Side-chain changes in a minibinder against a YbjN domain-containing protein

A surface that mixes acidic side chains, exposed backbone and hydrophobic patches poses a chemical problem: a binder must cover the greasy parts while replacing the water it strips from the polar ones. The site considered here, on a YbjN domain-containing protein from a Bacteroidota bacterium, offered such a surface to a 76-residue minibinder. All structures and outcomes below were predicted by computer, and none was checked in the laboratory.

Target sequence: MNSIENIKVIVEEALLSLGITPEQARNEEEGQWTVYRETLEIYLDAWTLGSEQQALFYFQAEDQPVFQVISPFCQVPTSNYEEFLEEILDVNIALYKVSLGVRAEGGVACVKYRSLANNLTREEVLEALDAVAYYAELFSKVFQEKYGVTLLERQD

Starting binder sequence: MLADLLDLTPAERRALIELERRRNGSPGPARFRSPADMTPLERFLVAFRRLKRAGGDNPEALRRFRAARRAFRRSQ

Backbone model:
Amino acid sequence: MNSIENIKVIVEEALLSLGITPEQARNEEEGQWTVYRETLEIYLDAWTLGSEQQALFYFQAEDQPVFQVISPFCQVPTSNYEEFLEEILDVNIALYKVSLGVRAEGGVACVKYRSLANNLTREEVLEALDAVAYYAELFSKVFQEKYGVTLLERQD
Amino acid sequence: MLADLLDLTPAERRALIELERRRNGSPGPARFRSPADMTPLERFLVAFRRLKRAGGDNPEALRRFRAARRAFRRSQ
Repeated sequence: MNSIENIKVIVEEALLSLGITPEQARNEEEGQWTVYRETLEIYLDAWTLGSEQQALFYFQAEDQPVFQVISPFCQVPTSNYEEFLEEILDVNIALYKVSLGVRAEGGVACVKYRSLANNLTREEVLEALDAVAYYAELFSKVFQEKYGVTLLERQD
Repeated sequence: MLADLLDLTPAERRALIELERRRNGSPGPARFRSPADMTPLERFLVAFRRLKRAGGDNPEALRRFRAARRAFRRSQ
């Protein structure tokens, strides 16, 4: 059973194995790290569930540690919104290990891995990183082409 | 557009667009990098994306964007 402090050590050992100095990846908030695949942001998070989240679980989850890897990969488009959401849902059912998420209209689409971390290993951190990065990179390119969700609109 | 409101120069716009469109041609998995390994242009792109996600007017995101733009300009 991993304490939250042990989980942070496991995460940082995984980063070290990738050649990343943990101090350079740490965010200001404790239990948060940022790494990049190309220019794609990938966040790692570790935290402890509070009592207010217990209603979401069919088992005792309060005080359990959680590990998350998440990468925002595109803006939600303002046109073709319904088609975009339908495709997110359609793709989601086929994904392995990760899920896609969209926050309120006008927000961002993200690829997310989230799990209880009681038995988290370094290998699981690395697998989650690889999976999130792979899908976020893939969907960033696909959805930018299909829905026109580029950094800057129409430069030419 | 947000880029117009931020007074991006034409050169800055082209640089950001070109970086965003750059394809990783390598079939192997790309390395993970820390924030310390990012170039000034890459940091400029990331800061712009963060500002856009925050709605274009978030004071902290705007401050970080301006700092990244200054660092990019100094690197030219």

In the starting model, the binder's second helix lay against target residues T150 to L152. A long binder loop ran past target Y36 and R37, and the third helix faced target Y36, T39, E41 and L151. Each variant was made from the parent sequence, meaning the best design up to that point, and was compared with it.

V46A, in the binder's third helix, made the modelled interaction much weaker. The valine had rested against target Y36 and E41, whereas the alanine variant could not be placed reliably on the target. Alanine lacks valine's branching methyl groups, so the change probably left a gap in closely fitted packing. The parent sequence kept V46.

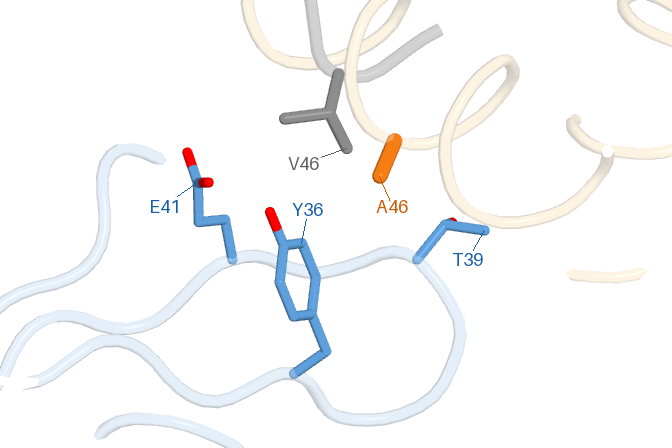
V46A beside target Y36, T39 and E41, with the old side chain in gray, the new one in orange and target residues in blue. Throughout, dashed lines are the polar contacts of just the one model drawn; some don't hold up in repeat predictions, and the text doesn't count them.

F32E, in the long loop, gave a far poorer predicted binder. The phenylalanine had nestled among target L18, I42, L129, A133 and R37, a largely hydrophobic pocket. With glutamate, no dependable binding arrangement emerged. Burying a carboxylate among hydrocarbon groups is costly, and the nearby target arginine apparently could not compensate. F32 stayed.

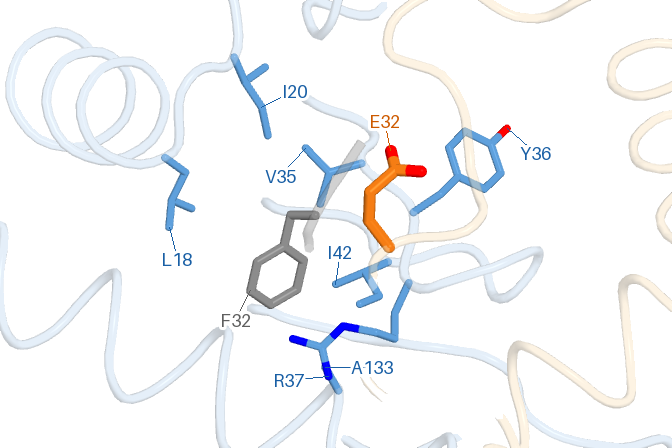
F32E laid onto the parent's pose, with target residues including L18, R37, I42 and A133.

With R31Q, one position earlier in the loop, the modelled interaction got weaker, and the change was dropped. Arginine had only grazed target Y36 and R37; glutamine did likewise and also brushed target E38. Elsewhere, binder E20 and R33 lost hydrogen bonds to the backbone of target L151 and E38, respectively, while binder R23 gained contacts including a salt bridge to target E137. The cost may have come from this rearrangement, since the local contacts did not explain it.

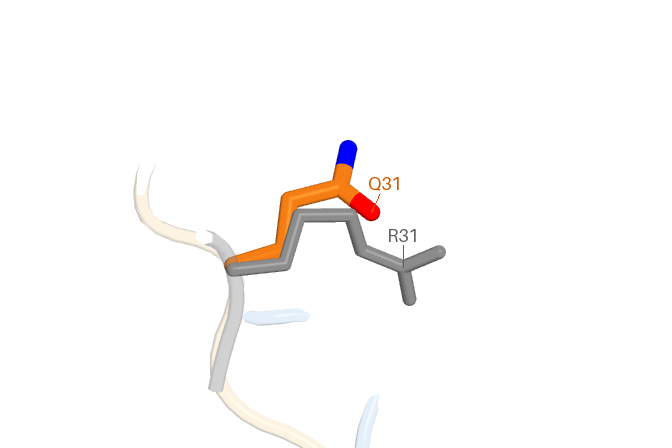
R31Q, with no target residue near enough to be drawn.

The loop change R33A weakened the modelled interaction greatly and was also discarded. Binder R33 had paired backbone to backbone with target Y36 and hydrogen-bonded to the backbone of target E38. The variant had no well-defined position on the target. Alanine can still make main-chain hydrogen bonds, which suggested that the side chain mattered, through its own contacts or by steadying the loop.

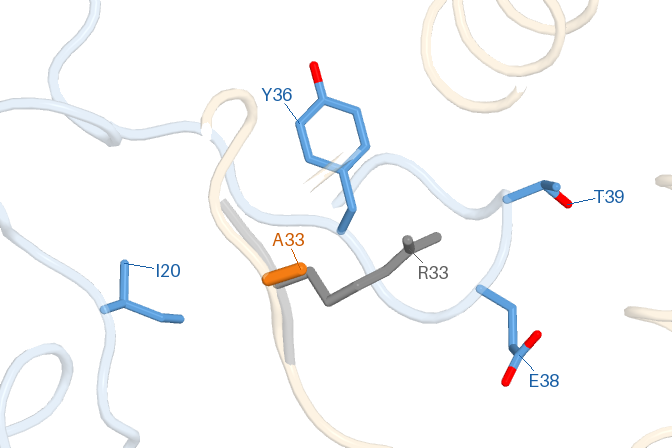
R33A near target I20, Y36, E38 and T39.

M1S/P35K/M38L was a better predicted binder and became the parent sequence. At the binder's amino terminus, serine gave up methionine's contacts with target L152 and E153. In the loop, P35 had leaned on target T34 and Y36, whereas lysine hydrogen-bonded to the backbone of target Q24 and R26. Leucine at binder position 38 preserved the packing against target Y36, and binder R53 gained a hydrogen bond to target Y43. Lysine's flexible reach suits exposed carbonyl groups, but the changes came together and none could be given the credit.

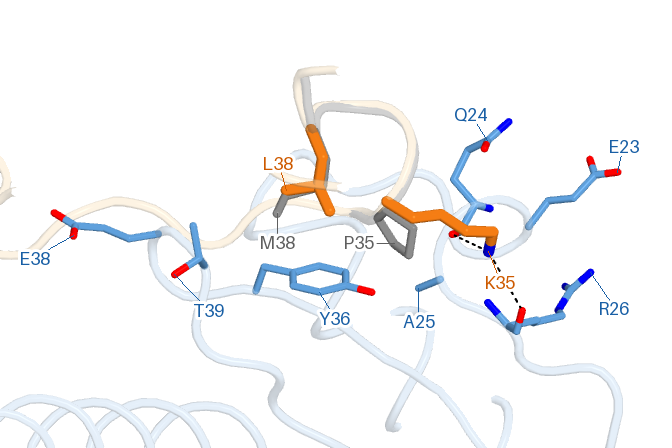
P35K and M38L with target residues including Q24, R26 and Y36.

L16M/L38A/K52I produced a much weaker modelled interaction and was not kept. Binder L16, in the second helix, had been in only faint contact with target L152. L38 in the loop had lain against target Y36, and K52 in the third helix against target Q75. The variant's placement was too uncertain to assign new contacts. Lost packing on the tyrosine was a plausible cause, as was a branched hydrocarbon beside the polar glutamine, but the effects could not be separated.

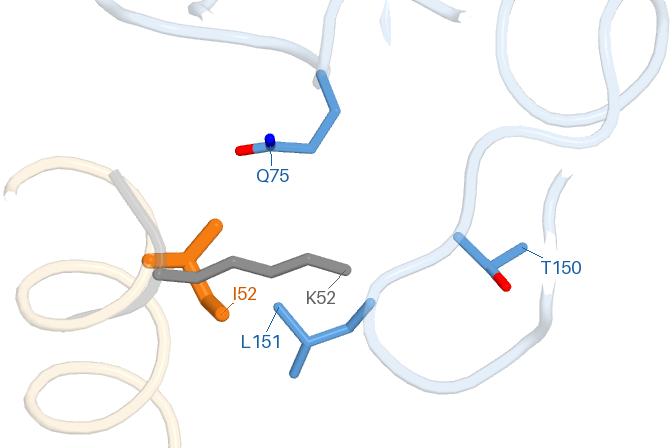
K52I laid onto the parent's pose, near target Q75, T150 and L151.

I17A, in the second helix, strengthened the modelled interaction and was carried into the parent sequence. By this stage the isoleucine only skimmed target L152, and alanine made similarly light contact with target E153. However, binder R49 and K52 both gained packing against target L152. Removing a bulky group that contributed little may have let this stretch of the target settle against the third helix.

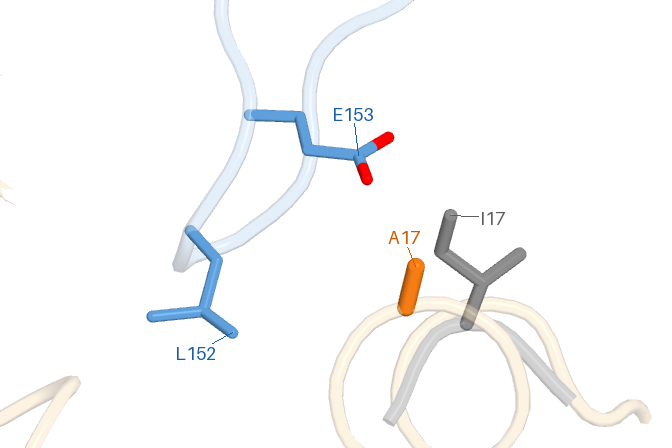
I17A beside target L152 and E153.

R49K, in the third helix, yielded a far poorer predicted binder. Arginine had hydrogen-bonded to both the side chain and backbone of target T39 while lying against target L151 and L152. Lysine retained only the backbone bond and the L151 contact, and binder E20 lost hydrogen bonds to target T150 and L152. Because the charge was unchanged, the likely requirement was arginine's longer reach and broad, hydrogen-donating guanidinium group. R49 was retained.

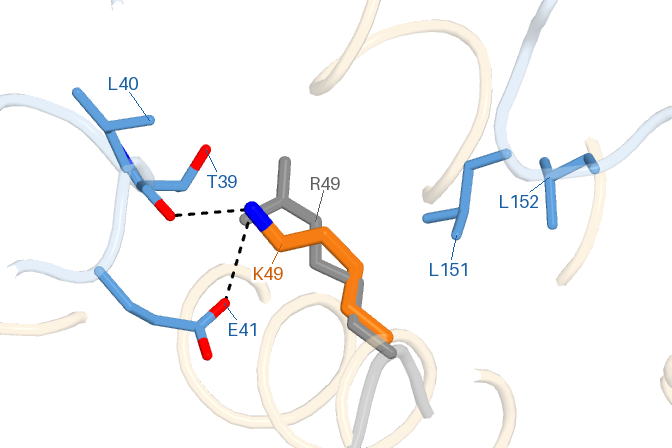
R49K among target T39, L40, E41, L151 and L152.

The modelled interaction became much weaker with E20R, in the second helix, so the glutamate stayed. It had hydrogen-bonded to target T150 and to the backbone of target L151 and L152. Arginine still touched T150 but bonded to target Q144 instead. The salt bridge from binder R21 to target E153 also disappeared, as did the packing of binder R49 and K52 on target L152. A carboxylate accepts hydrogen bonds from backbone amides, which arginine's side chain cannot do, so the change probably loosened the hold on this target loop.

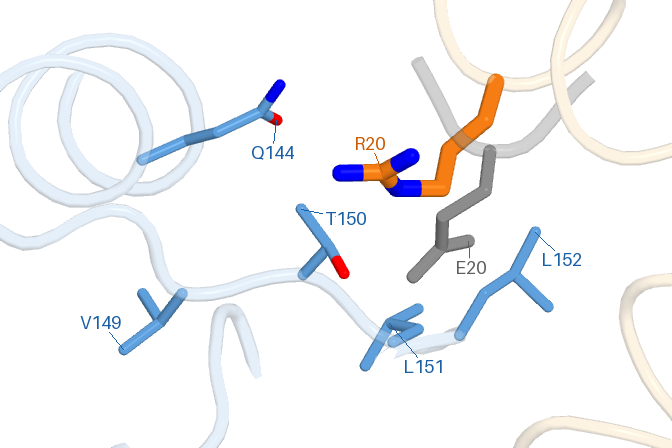
E20R with target Q144 and V149 to L152.

P27A/P29K/K52A left predicted binding about the same, and the parent sequence was unchanged. Neither loop proline had made lasting contact with the target. The new A27 only brushed target E137 and K141, and K29 found no partner. In the third helix, alanine exchanged K52's packing on target Q75 and L152 for glancing contacts with Q75 and L151. Unless the changes offset one another, the lysine was dispensable despite sitting at the interface.

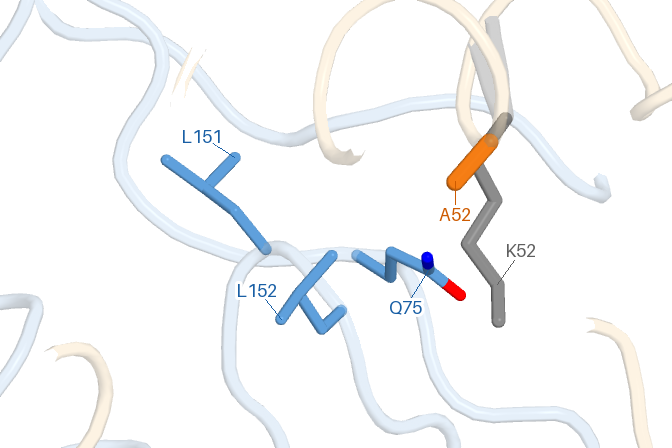
K52A near target Q75, L151 and L152.

F48Y, in the third helix, made no appreciable difference to the modelled interaction and was not adopted. Both rings lay against target L152. Tyrosine preserved the aromatic surface, and its hydroxyl gained no hydrogen bond to the target, consistent with an even exchange.

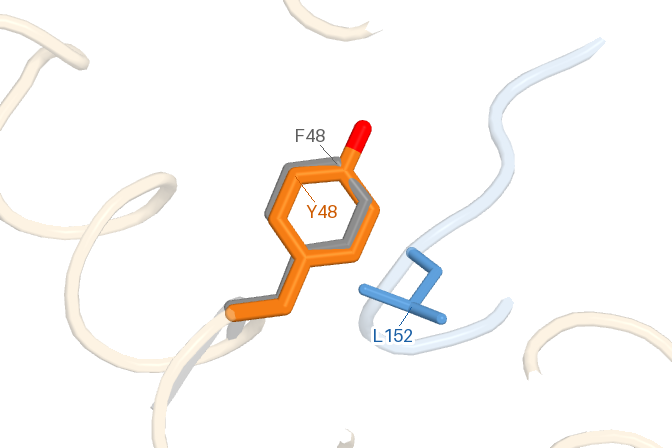
F48Y beside target L152.

R23V/S26N/R49K was a much poorer predicted binder and was set aside. In the loop, valine lost R23's salt bridge to target E145 and touched target E38 instead, while position 26 had no stable contact before or after. Lysine at binder position 49 again lost the bond to the target T39 side chain and the packing on target L152. R49K had been damaging enough alone to account for this result, leaving the effect of the other changes unknown.

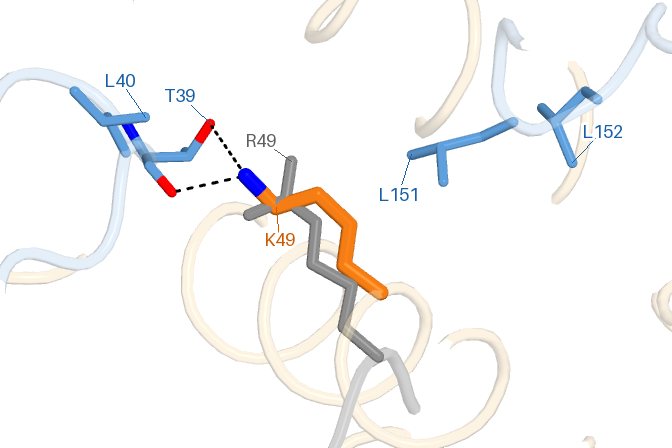
R49K with target T39, L40, L151 and L152.

L19F/R31E/F48Y sharply weakened the modelled interaction and was not carried forward. The contacts gave no explanation: binder position 19, in the second helix, still met target T39, position 31 still grazed target Y36 and R37, and position 48 still met target L152. Since F48Y had been neutral alone, suspicion fell on the larger ring at 19 or the negative charge at 31, close to an acidic part of the target.

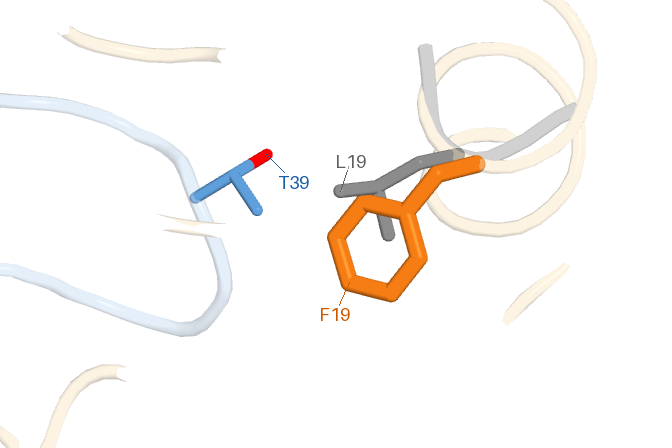
L19F beside target T39.

The loop variant S26N/R31P/D37Q was predicted to bind about as well as the parent sequence, which stayed in place. Binder positions 26 and 37 had no persistent target contact in either form, and proline at 31 kept the light touch on target Y36 and R37. This tempered the earlier results at position 31: arginine was not indispensable there, at least alongside these other changes.

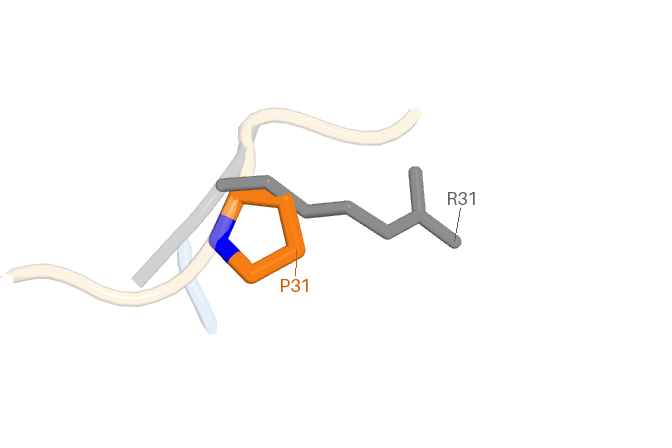
R31P, with no target residue close enough to be shown.

After K35Q, also in the loop, the modelled interaction was essentially unchanged, and lysine was kept. Its hydrogen bonds to the backbone of target Q24 and R26 gave way to slight contacts with target Q24 and Y36. Those bonds therefore seemed to add little, perhaps because water could replace them. This also cast doubt on them as the source of the gain from M1S/P35K/M38L.

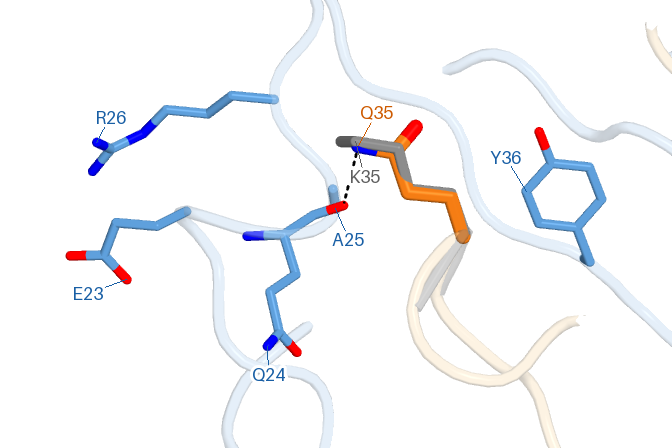
K35Q near target E23 to R26 and Y36.

R33F made a poorer predicted binder and was rejected. Phenylalanine kept the loop's backbone pairing with target Y36 and packed against that residue, but lost the hydrogen bond to the target E38 backbone. Binder E42 also lost contact with target T39. The setback was smaller than that of R33A in an earlier parent, suggesting that bulk supplied part of arginine's contribution and hydrogen bonding another part.

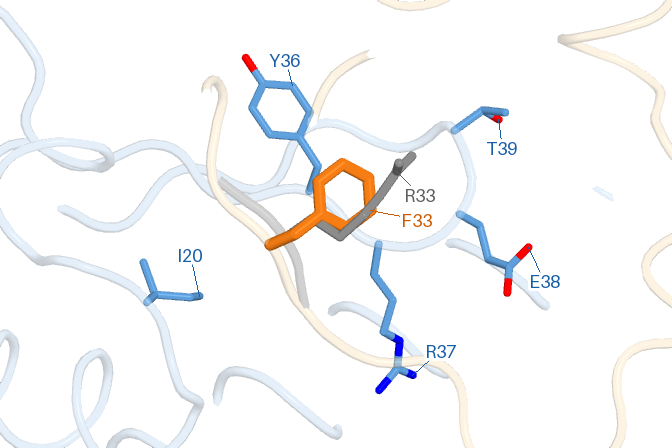
R33F with target I20 and Y36 to T39.

With R21P/A36P/L38F, the modelled interaction was far weaker, and the parent sequence stood. Binder R21, in the second helix, had formed a salt bridge with target E153, while loop residues A36 and L38 had rested on target Q24 and Y36, respectively. No trustworthy arrangement was found for the variant. Proline could have disturbed the helix or loop as well as removing the salt bridge, and phenylalanine could have crowded the tyrosine, but no single cause was isolated.

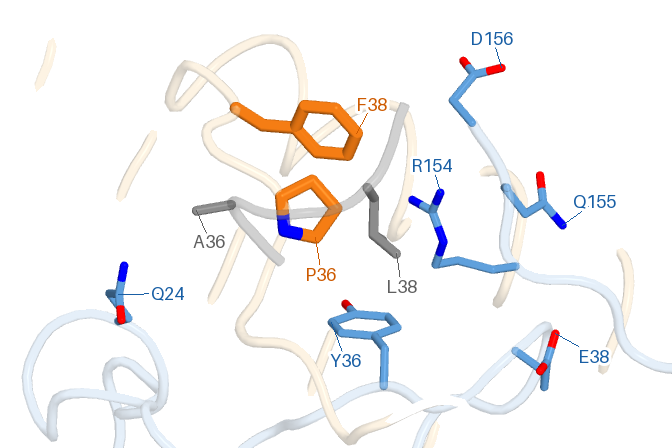
A36P and L38F with target residues including Q24, Y36 and E38.

The best design overall carried M1S/I17A/P35K/M38L. It was a far better predicted binder than the starting sequence, and its interface was modelled with confidence.

Final binder sequence: SLADLLDLTPAERRALAELERRRNGSPGPARFRSKADLTPLERFLVAFRRLKRAGGDNPEALRRFRAARRAFRRSQ

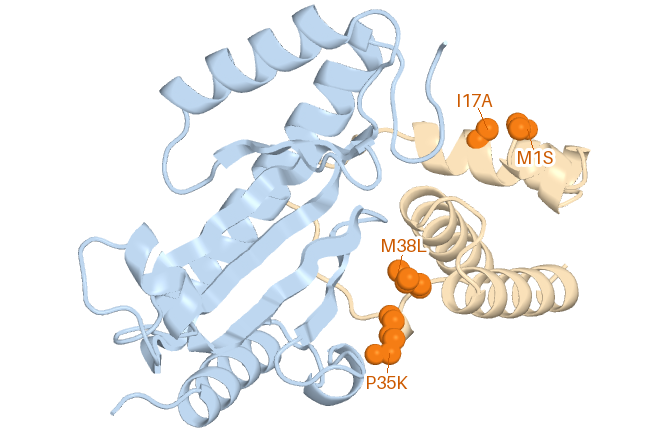
The whole final complex, with the target in pale blue, the binder in pale orange and the side chains that differ from the start as orange spheres.

The predictions favored a binder that combined close hydrophobic packing with well-placed hydrogen bonds. For packing, they favored phenylalanine at binder position 32, in the pocket around target L18, I42 and L129, and valine at 46 against target Y36 and E41. Leucine at binder position 38 also covered that tyrosine, although it was never changed alone. For hydrogen bonding, they favored glutamate at 20 facing target T150 to L152, arginine at 33 reaching the target E38 backbone, and arginine at 49 spanning target T39, L151 and L152. Binder R50 and R53 paired with target E41 but were not varied.

A small side chain was preferred at binder position 17, either phenylalanine or tyrosine served at 48, and positions 26, 27, 29, 35, 37 and 52 tolerated some substitutions, mostly in combination. The models argued against putting a charge in the hydrophobic pocket, trimming binder V46 or R33 to alanine, reversing the charge of binder E20, or treating lysine as a substitute for binder R49.